Target, a bacterial bifunctional deaminase-reductase C-terminal domain-containing protein: MKVTLYMAVSIDGFIAKKDGDSDWVSPVDSTNFEQKIKEKGCIFVGRRTFDQYQGDLYPVKGVTNIVLTSDLSLKSENDDVIYAQSPSDAIKQAQAKGHDRALLIGGGTTNGLFLKEGLIDEVFLSVHPLILGNGIKLFEGIETDLKLRFIDQKELGEGLTQLHYSVVK

Starting binder, an antibody Fv: VH: QVQLQQSGDDLVKPGASVKLSCKASGYTFTNHLMDWIKQRPGQGLEWIGRIKASTGNTYYNEIFKGKATLTVDISSSTAYIQLSSLSSEDSAVYFCARAKVIRYAFAYWGQGTSVTVSS VL: DIQMTQSPASLSASVGETVTITCRTSGDVYGGLAWYQQKQGKSPQLLVYNVFFLADGVPSRFSGSGSVTQYTLKISSLQPEDFGNYYCQHYYRDYWTFGGGTKVEIK

Folding the sequences together gives this model.
Amino acid sequence: MKVTLYMAVSIDGFIAKKDGDSDWVSPVDSTNFEQKIKEKGCIFVGRRTFDQYQGDLYPVKGVTNIVLTSDLSLKSENDDVIYAQSPSDAIKQAQAKGHDRALLIGGGTTNGLFLKEGLIDEVFLSVHPLILGNGIKLFEGIETDLKLRFIDQKELGEGLTQLHYSVVK
Amino acid sequence: QVQLQQSGDDLVKPGASVKLSCKASGYTFTNHLMDWIKQRPGQGLEWIGRIKASTGNTYYNEIFKGKATLTVDISSSTAYIQLSSLSSEDSAVYFCARAKVIRYAFAYWGQGTSVTVSS
Amino acid sequence: DIQMTQSPASLSASVGETVTITCRTSGDVYGGLAWYQQKQGKSPQLLVYNVFFLADGVPSRFSGSGSVTQYTLKISSLQPEDFGNYYCQHYYRDYWTFGGGTKVEIK
């Protein structure tokens, strides 16, 4: 199972403002984001992020939406939405649906859980030309260093640079 | 389900002011912007401005500064536009619209409010 | 500020024909372009966002394309319900504007 992280970030490493707002993400990055979602066919997303945009972006139609939550009482009425209790559970459920790859799309706590379990294989970061100063970190709740191997970069316009790394295991 | 319900049509006199409302439902009002669009009879769409529901911060099309004032009432999930010093050029349909958070285009529109300024 | 030029201003077509509407921008909008349909007396409805993506419930006969300063809405196999007005719109940075519109009429 190949897990790819895709996140928009500020220069100083935040993925959202304190209130969870990502109003600074450019349209070109939103386009690349949706293309990656469609290519993978499966997403891993944290419960807080999923609920914040439910009825708008989420659930993504035609894609398996696996939502990370510790809440055992949740039941899905949508065949495209599955609740998982851990990164390893999320991977099992994605595989049971026939997926061999998925896009991990935040938030910071969920990204941190996948990193801590060593379950991230590839990273795309869309670095936006701003400094937020504070906010939600790309990875929350980790105390480890991890080595990355550079693959590629490309300019997406407006000072936006997309970085592509693999994780050295 | 996202819905934007606008106030009823108005007939007003030149020089008066009018305040139009747009009540939002089906989403978390404070997570989004609200935009206003003008359409004169037989004419195209003209962007007036936007307001961030969480903060009340506004940004206006320059030609509407001094004409339009955008506000919100968070407790009622309602956005407002006040139009001042009305003239015949202000006779139009006024729409509220909400963009998608990540997708930016106006996915949700109110039904429109017709303002008629009588001579 | 980015100016929008939409063409043609009107066109006539028969059911089953393919039509193309063009929107030119005075500068790059970096993928921030949408298309709307408006029928008489109704609110505009989103057709295409971020140049390429169909809004929910929009038939696959609609497609968007383009880049930088030239963008196209294509309607393949025109249906009776497709007659009306079409608008492009950019949402680059903080100043968002609409094209002048295209009226699609039955021939």
């Amino acid at each position: 199972m190949k897990v790819t992280l895709y996140m928009a970030v500020s220069i100083d490493g935040f993925i959202a403002k304190k209130d969870g707002d990502s109003d600074w993400v450019s349209p070109v990055d939103s386009t690349n984001f949706e293309q990656k979602i469609k290519e993978k066919g499966c997403i891993f997303v944290g419960r807080r992020t999923f609920d914040q945009y439910q009825g708008d972006l989420y659930p993504v139609k035609g894609v398996t939406n696996i939502v990370l939550t510790s809440d055992l009482s949740l039941k899905s009425e949508n065949d495209d939405v599955i609740y998982a209790q851990s990164p390893s559970d999320a991977i099992k459920q994605a595989q049971a649906k026939g997926h061999d790859r998925a896009l991990l799309i935040g938030g910071g706590t969920t990204n941190g859980l996948f990193l801590k379990e060593g379950l991230i294989d590839e990273v795309f970061l869309s670095v936006h030309p701003l400094i937020l100063g504070n906010g939600i970190k790309l990875f929350e709740g980790i105390e480890t260093d991890l080595k990355l191997r550079f693959i590629d970069q490309k300019e997406l316009g407006e000072g936006l640079t997309q970085l592509h790394y693999s994780v050295v295991k | 389900q996202v819905q934007l319900q606008q106030s009823g049509d108005d007939l007003v006199k030149p020089g008066a002011s009018v305040k139009l409302s747009c009540k939002a439902s089906g989403y978390t009002f404070t997570n989004h912007l609200m935009d206003w669009i003008k359409q004169r009879p037989g004419q195209g769409l003209e962007w007036i401005g936007r307001i961030k529901a969480s903060t009340g911060n506004t940004y206006y099309n320059e030609i509407f500064k001094g004409k339009a004032t955008l506000t919100v009432d968070i407790s009622s999930s309602t956005a407002y536009i006040q139009l001042s010093s009305l003239s015949s050029e202000d006779s139009a349909v006024y729409f509220c619209a909400r963009a998608k958070v990540i997708r930016y285009a106006f996915a949700y529109w109110g039904q429109g409010t017709s303002v008629t300024v009588s001579s | 500020d980015i100016q929008m030029t939409q063409s043609p201003a009107s066109l006539s077509a028969s059911v089953g024909e393919t039509v193309t509407i063009t929107c030119r921008t005075s500068g790059d909008v970096y993928g921030g372009l949408a298309w709307y349909q408006q029928k008489q007396g109704k609110s505009p409805q989103l057709l295409v966002y971020n140049v390429f993506f169909l809004a929910d419930g929009v038939p696959s006969r609609f497609s968007g394309s383009g880049s930088v300063t030239q963008y196209t809405l294509k309607i393949s196999s025109l249906q009776p319900e497709d007659f009306g007005n079409y608008y492009c719109q950019h949402y680059y940075r903080d100043y968002w504007t609409f094209g002048g519109g295209t009226k699609v009429e039955i021939k």

The site took in the target's loop from K17 to S26, helical residues from P27 to K38, a patch from Q52 to K61, and the region around G157 and E158. It was rich in acidic side chains. In the starting design, heavy-chain K52, R98 and R103 formed salt bridges with target D21 and D23, D56, and E34, respectively, while light-chain aromatics lay along the helix and against E158.

All structures and binding outcomes here were computed, and none was measured in the lab. Residues are numbered sequentially along each chain, not by an antibody numbering scheme.

## Design 1: heavy-chain 52, light-chain 30

Changing K to Q at heavy-chain position 52 and Y to M at light-chain position 30 ranked lower than the starting design. K52, in CDR-H2, had paired with target D21 and D23. Y30, in CDR-L1, had rested against target G157 and E158, with a backbone hydrogen bond to V28. The variant could not be placed reliably, and losing either the charge or the ring may have been responsible.

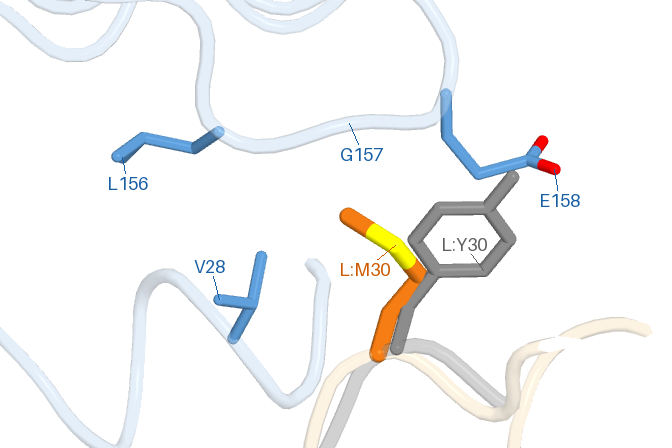
Y to M at light-chain position 30, overlaid on the earlier pose near target V28, G157 and E158, with the old side chain gray, the new one orange and target residues blue. Here and below, any dashes link polar atoms that lie close in one sampled model; a bond that most other predictions lack is treated as absent in the text.

## Design 2: light-chain 92

Y to N at light-chain position 92 was predicted to boost binding. The CDR-L3 tyrosine had packed against target E158 and hydrogen-bonded to it, whereas the asparagine only grazed target P27. Neighboring light-chain R93 gained packing against target W24, so the smaller residue may have let the loop settle more favorably. This design became the current lead.

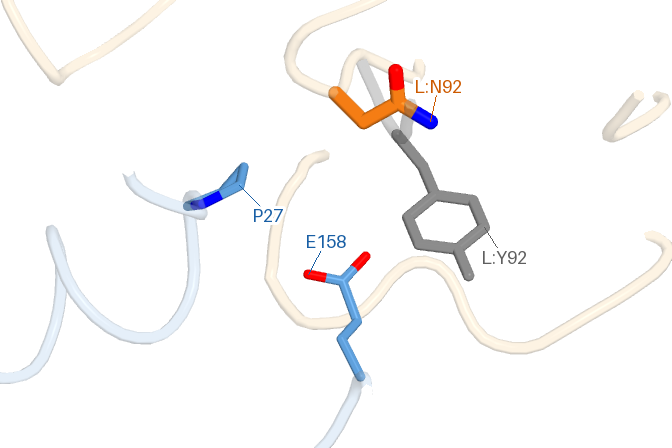
Y to N at light-chain position 92, with target P27 and E158.

## Design 3: light-chain 49 and 53

With Y to L at light-chain position 49 and F to L at position 53, predicted affinity was lower. Framework residue Y49 had lain against target E34 and hydrogen-bonded to it, but leucine made no lasting contact. In CDR-L2, L53 met target E34 where F53 had met T31. Light-chain N92 gained a hydrogen bond to target E158, while R93 left target W24. The lost bond to E34 was one plausible cost.

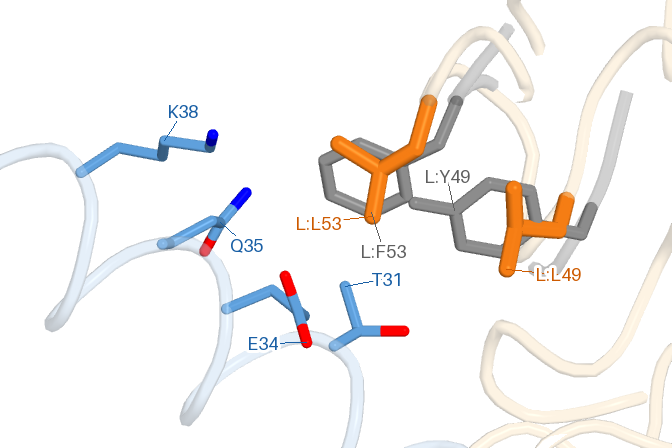
Y to L at light-chain position 49 and F to L at 53, with target T31, E34, Q35 and K38.

## Design 4: light-chain 49 and 53

Combining Y to F at light-chain position 49 with F to V at position 53 ranked far lower than the current lead. No dependable pose emerged. Phenylalanine lacked the hydroxyl that could bond to target E34, and valine offered less surface for T31, but this pair could not separate those effects.

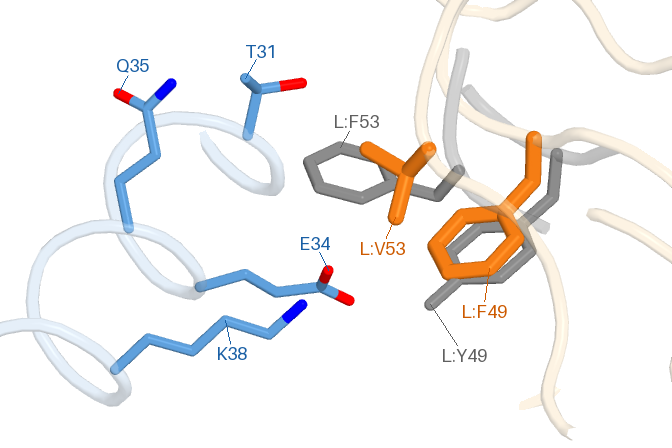
Y to F at light-chain position 49 and F to V at 53, with target T31, E34, Q35 and K38.

## Design 5: light-chain 30 and 52

Y to F at light-chain position 30, together with F to G at light-chain position 52, was predicted to diminish binding. Y30 had covered target G157 and E158, and F52, in CDR-L2, had leaned on target T31. The new arrangement was uncertain. Glycine removed a whole packing side chain, though the missing hydroxyl at position 30 may also have mattered.

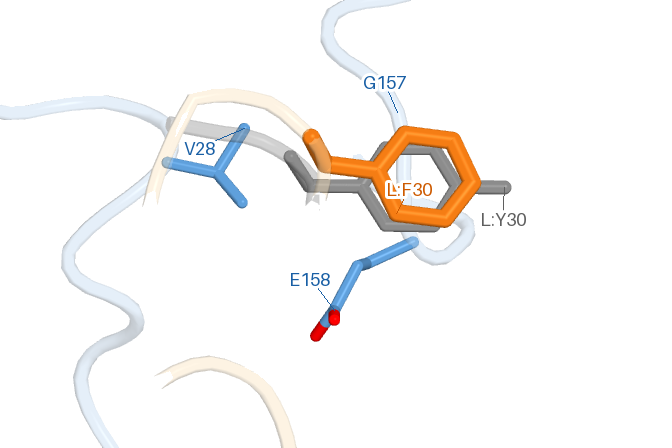
Y to F at light-chain position 30, with target V28, G157 and E158.

## Design 6: heavy-chain 101, light-chain 49

For V to R at heavy-chain position 101 plus Y to K at light-chain position 49, predicted affinity was much lower. V101, in CDR-H3, had nestled against target Y53 and L57 and made a backbone hydrogen bond to D56, while Y49 had engaged target E34. The variant had no convincing pose. Despite the acidic surroundings, long charged side chains may have been poor substitutes for close packing.

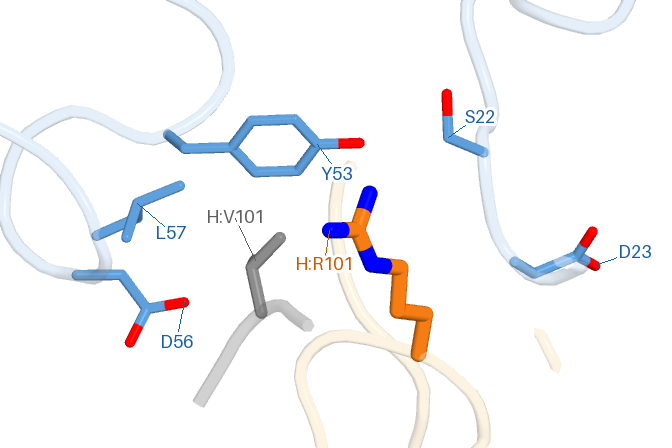
V to R at heavy-chain position 101, overlaid on the earlier pose near target Y53, D56 and L57.

## Design 7: light-chain 49

On its own, Y to F at light-chain position 49 ranked far lower. The mutation removed only a hydroxyl, yet the complex could no longer be modelled with confidence. That pointed to the hydrogen bond with target E34 as important, and this mutation could have accounted for the drop in design 4.

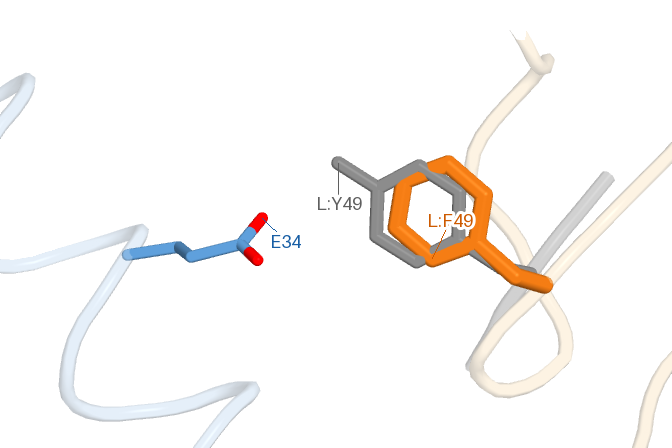
Y to F at light-chain position 49, with target E34.

## Design 8: heavy-chain 100

K to R at heavy-chain position 100 left the ranking about level. Like the lysine, the CDR-H3 arginine packed against target D56, and it added a hydrogen bond to that residue's backbone. The extra bond brought no clear predicted benefit, and the current lead kept its lysine.

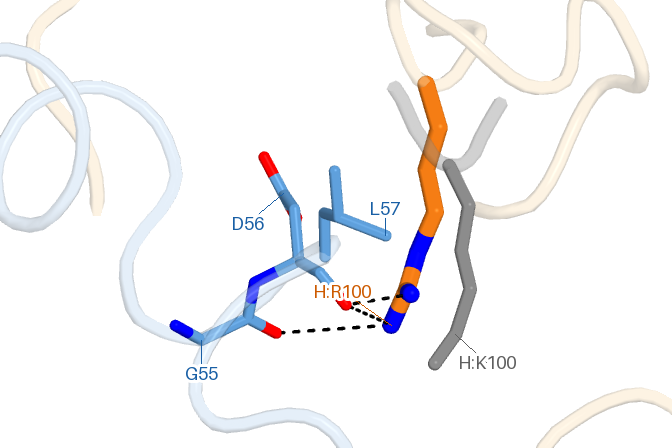
K to R at heavy-chain position 100, with target G55, D56 and L57.

## Design 9: light-chain 49

Predicted affinity was lower with Y to H at light-chain position 49, and the pose was unresolved. Histidine can donate a hydrogen bond, but its shorter reach may have suited target E34 less well. Every replacement here had lacked tyrosine's hydroxyl, although that did not explain why the leucine and histidine designs fell less than the phenylalanine ones.

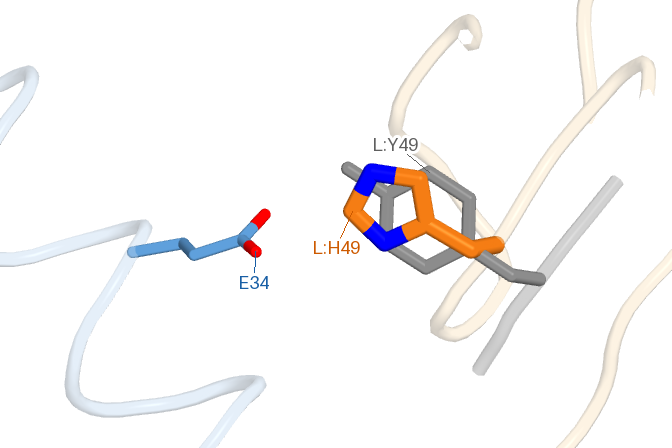
Y to H at light-chain position 49, with target E34.

## Design 10: light-chain 30 and 52

Y to S at light-chain position 30 and F to E at light-chain position 52 were together predicted to diminish binding sharply. No trustworthy pose was found. The rings that had met target G157, E158 and T31 were gone, and glutamate brought negative charge toward an acidic site. Either mutation could have driven the loss.

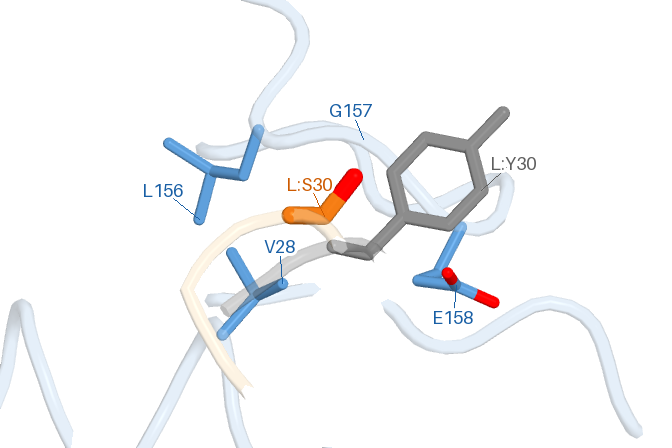
Y to S at light-chain position 30, with target V28, G157 and E158.

## Design 11: heavy-chain 52

K to G at heavy-chain position 52 ranked far lower. In the current lead, this lysine formed salt bridges with target D19 and D21. Without it, the binder's placement was uncertain. As with the glutamine in design 1, the result suggested that this aspartate-rich loop favored a positive partner, though glycine may also have loosened CDR-H2.

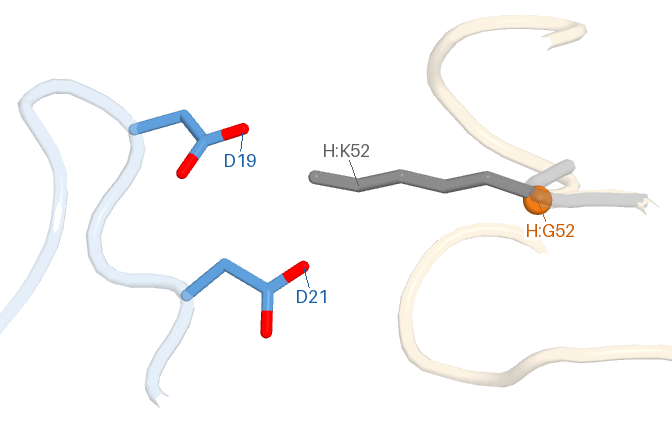
K to G at heavy-chain position 52, overlaid on the earlier pose near target D19 and D21.

## Design 12: heavy-chain 104

Swapping Y to V at heavy-chain position 104 left predicted affinity much lower. The CDR-H3 tyrosine had hydrogen-bonded to the backbone of target V25 and packed against S26 and P27. The variant gave no reliable pose, probably because a short, nonpolar valine could supply neither the bond nor the broad ring surface.

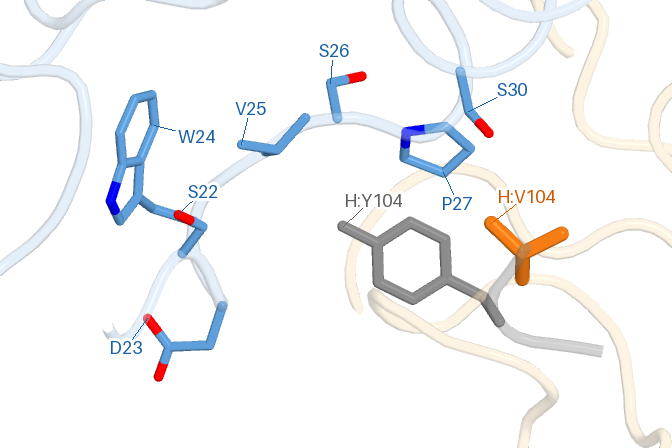
Y to V at heavy-chain position 104, with target V25, S26 and P27.

## Design 13: light-chain 31

G to P at light-chain position 31 was predicted to diminish binding greatly. The glycine had only brushed target P27, so lost contacts did not explain the result. With no firm pose to inspect, one possibility was that proline's rigid backbone distorted CDR-L1.

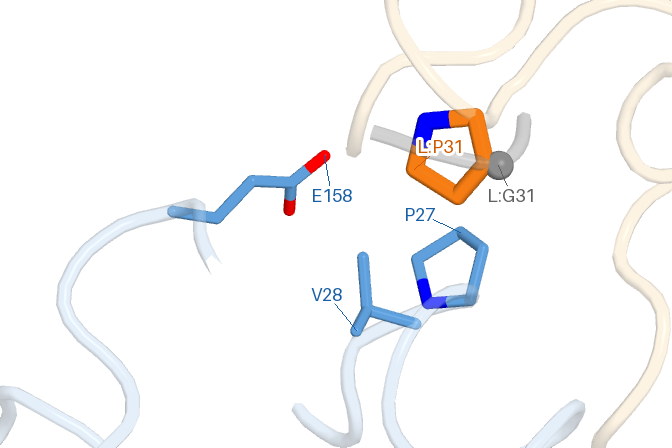
G to P at light-chain position 31, with target P27, V28 and E158.

## Design 14: heavy-chain 102, light-chain 31

I to G at heavy-chain position 102, paired with G to M at light-chain position 31, ranked far higher. I102, in CDR-H3, had packed against target F33 and L57 and made a backbone hydrogen bond to S30, whereas glycine just skimmed S30. M31 gained packing against target V28 and T31, while light-chain Y30 lost its backbone bond to V28.

Methionine's flexible, nonpolar side chain may have filled space beside the helix, and glycine may have eased the fit of CDR-H3. Neither was tested alone, and both were carried into the new current lead.

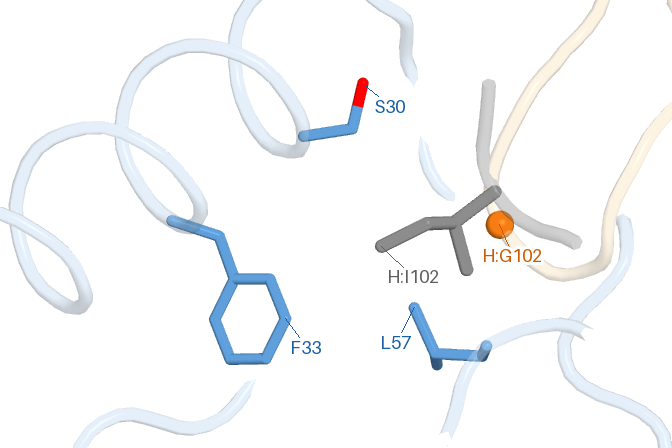
I to G at heavy-chain position 102, with target S30, F33 and L57.

## Design 15: heavy-chain 54 and 98

Predicted affinity was much lower with S to R at heavy-chain position 54 and R to L at heavy-chain position 98. In CDR-H2, R54 packed against target D19 and formed a salt bridge with it, where serine had hardly reached. In CDR-H3, L98 gave up the salt bridge to target D56 and made no stable contact. Heavy-chain K52 also gained a salt bridge to target D23, and G102 a backbone bond to target S30. Losing the D56 pairing may have outweighed these gains.

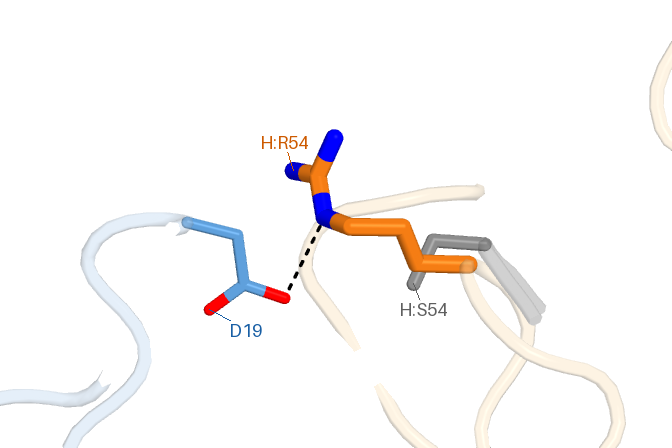
S to R at heavy-chain position 54, with target D19.

## Design 16: heavy-chain 31, light-chain 92

N to R at heavy-chain position 31, with N to Y at light-chain position 92, ranked far lower. In CDR-H1, the asparagine had lightly touched target Q52 and Y53, while arginine packed against Q52 and bonded to the backbone of D19. Y92 regained its packing and hydrogen bond with target E158, and light-chain R93 formed a salt bridge there. However, light-chain M31 lost target T31. The added contacts did not explain the drop, though it agreed with design 2's preference for asparagine.

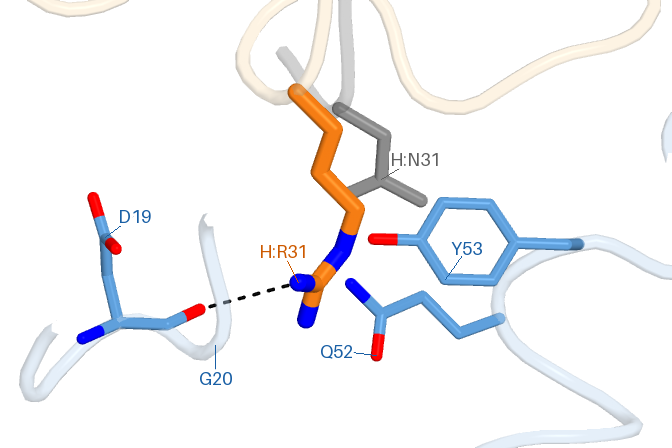
N to R at heavy-chain position 31, with target D19, Q52 and Y53.

## Design 17: light-chain 92 and 96

N to Y at light-chain position 92 and W to Y at position 96 were jointly predicted to diminish binding severely. Neither residue at 96, in CDR-L3, held a steady target contact. Light-chain Y92 and R93 again engaged target E158, and Y30 recovered its bond to V28.

Heavy-chain Y104 gained packing on target S30 but lost its bond to the D23 backbone. Heavy-chain V101 and R103 lost their bonds to target D56 and E34, respectively. Gripping E158 may have shifted the binder at CDR-H3's expense, although position 96 could also have contributed.

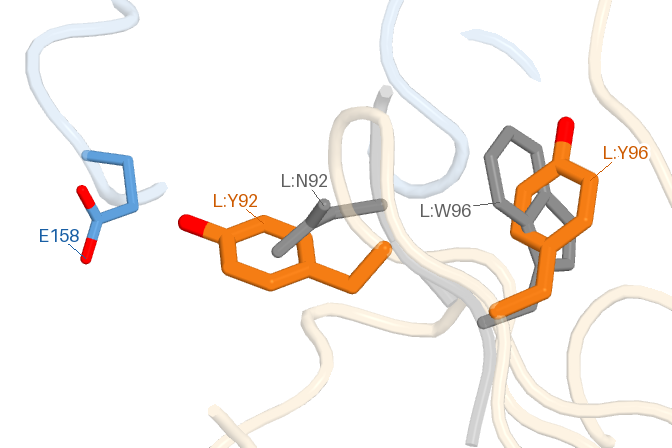
N to Y at light-chain position 92 and W to Y at 96, with target E158.

## The overall best design

Design 14 was the best, ranking far higher than the start, with a moderately confident predicted interface. It carried Y to N at light-chain position 92, G to M at light-chain position 31 and I to G at heavy-chain position 102.

Final sequence: VH: QVQLQQSGDDLVKPGASVKLSCKASGYTFTNHLMDWIKQRPGQGLEWIGRIKASTGNTYYNEIFKGKATLTVDISSSTAYIQLSSLSSEDSAVYFCARAKVGRYAFAYWGQGTSVTVSS VL: DIQMTQSPASLSASVGETVTITCRTSGDVYMGLAWYQQKQGKSPQLLVYNVFFLADGVPSRFSGSGSVTQYTLKISSLQPEDFGNYYCQHYNRDYWTFGGGTKVEIK

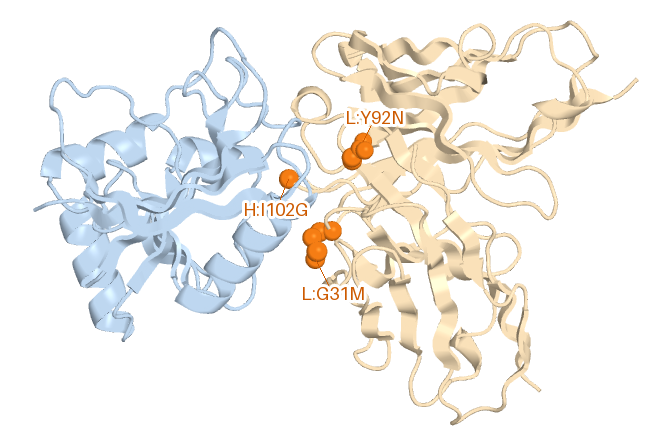
The whole final complex, with the target pale blue, the binder pale orange and the side chains that differ from the start as orange spheres.

## What the target wanted

The predictions favored positive side chains at particular acidic spots: heavy-chain K52 at target D19 and D21, and probably heavy-chain R98 at target D56. Heavy-chain R103 paired with target E34 but was never mutated, and lysine or arginine served about equally at heavy-chain position 100.

They also favored tyrosines that could both pack and hydrogen-bond: light-chain Y49 at target E34, and heavy-chain Y104 along target D23 to P27. Light-chain Y30, F52 and F53 and heavy-chain V101 looked worth keeping, though they were only changed in pairs. The preferred design combined a small polar residue at light-chain 92 with methionine at light-chain 31, against target V28 and T31, and glycine at heavy-chain 102.

The predictions argued against proline at light-chain 31, tyrosine at light-chain 92, and removing the charge or hydroxyl from the anchoring residues. Extra arginines or extra bonds to target E158 were no assurance of higher predicted affinity.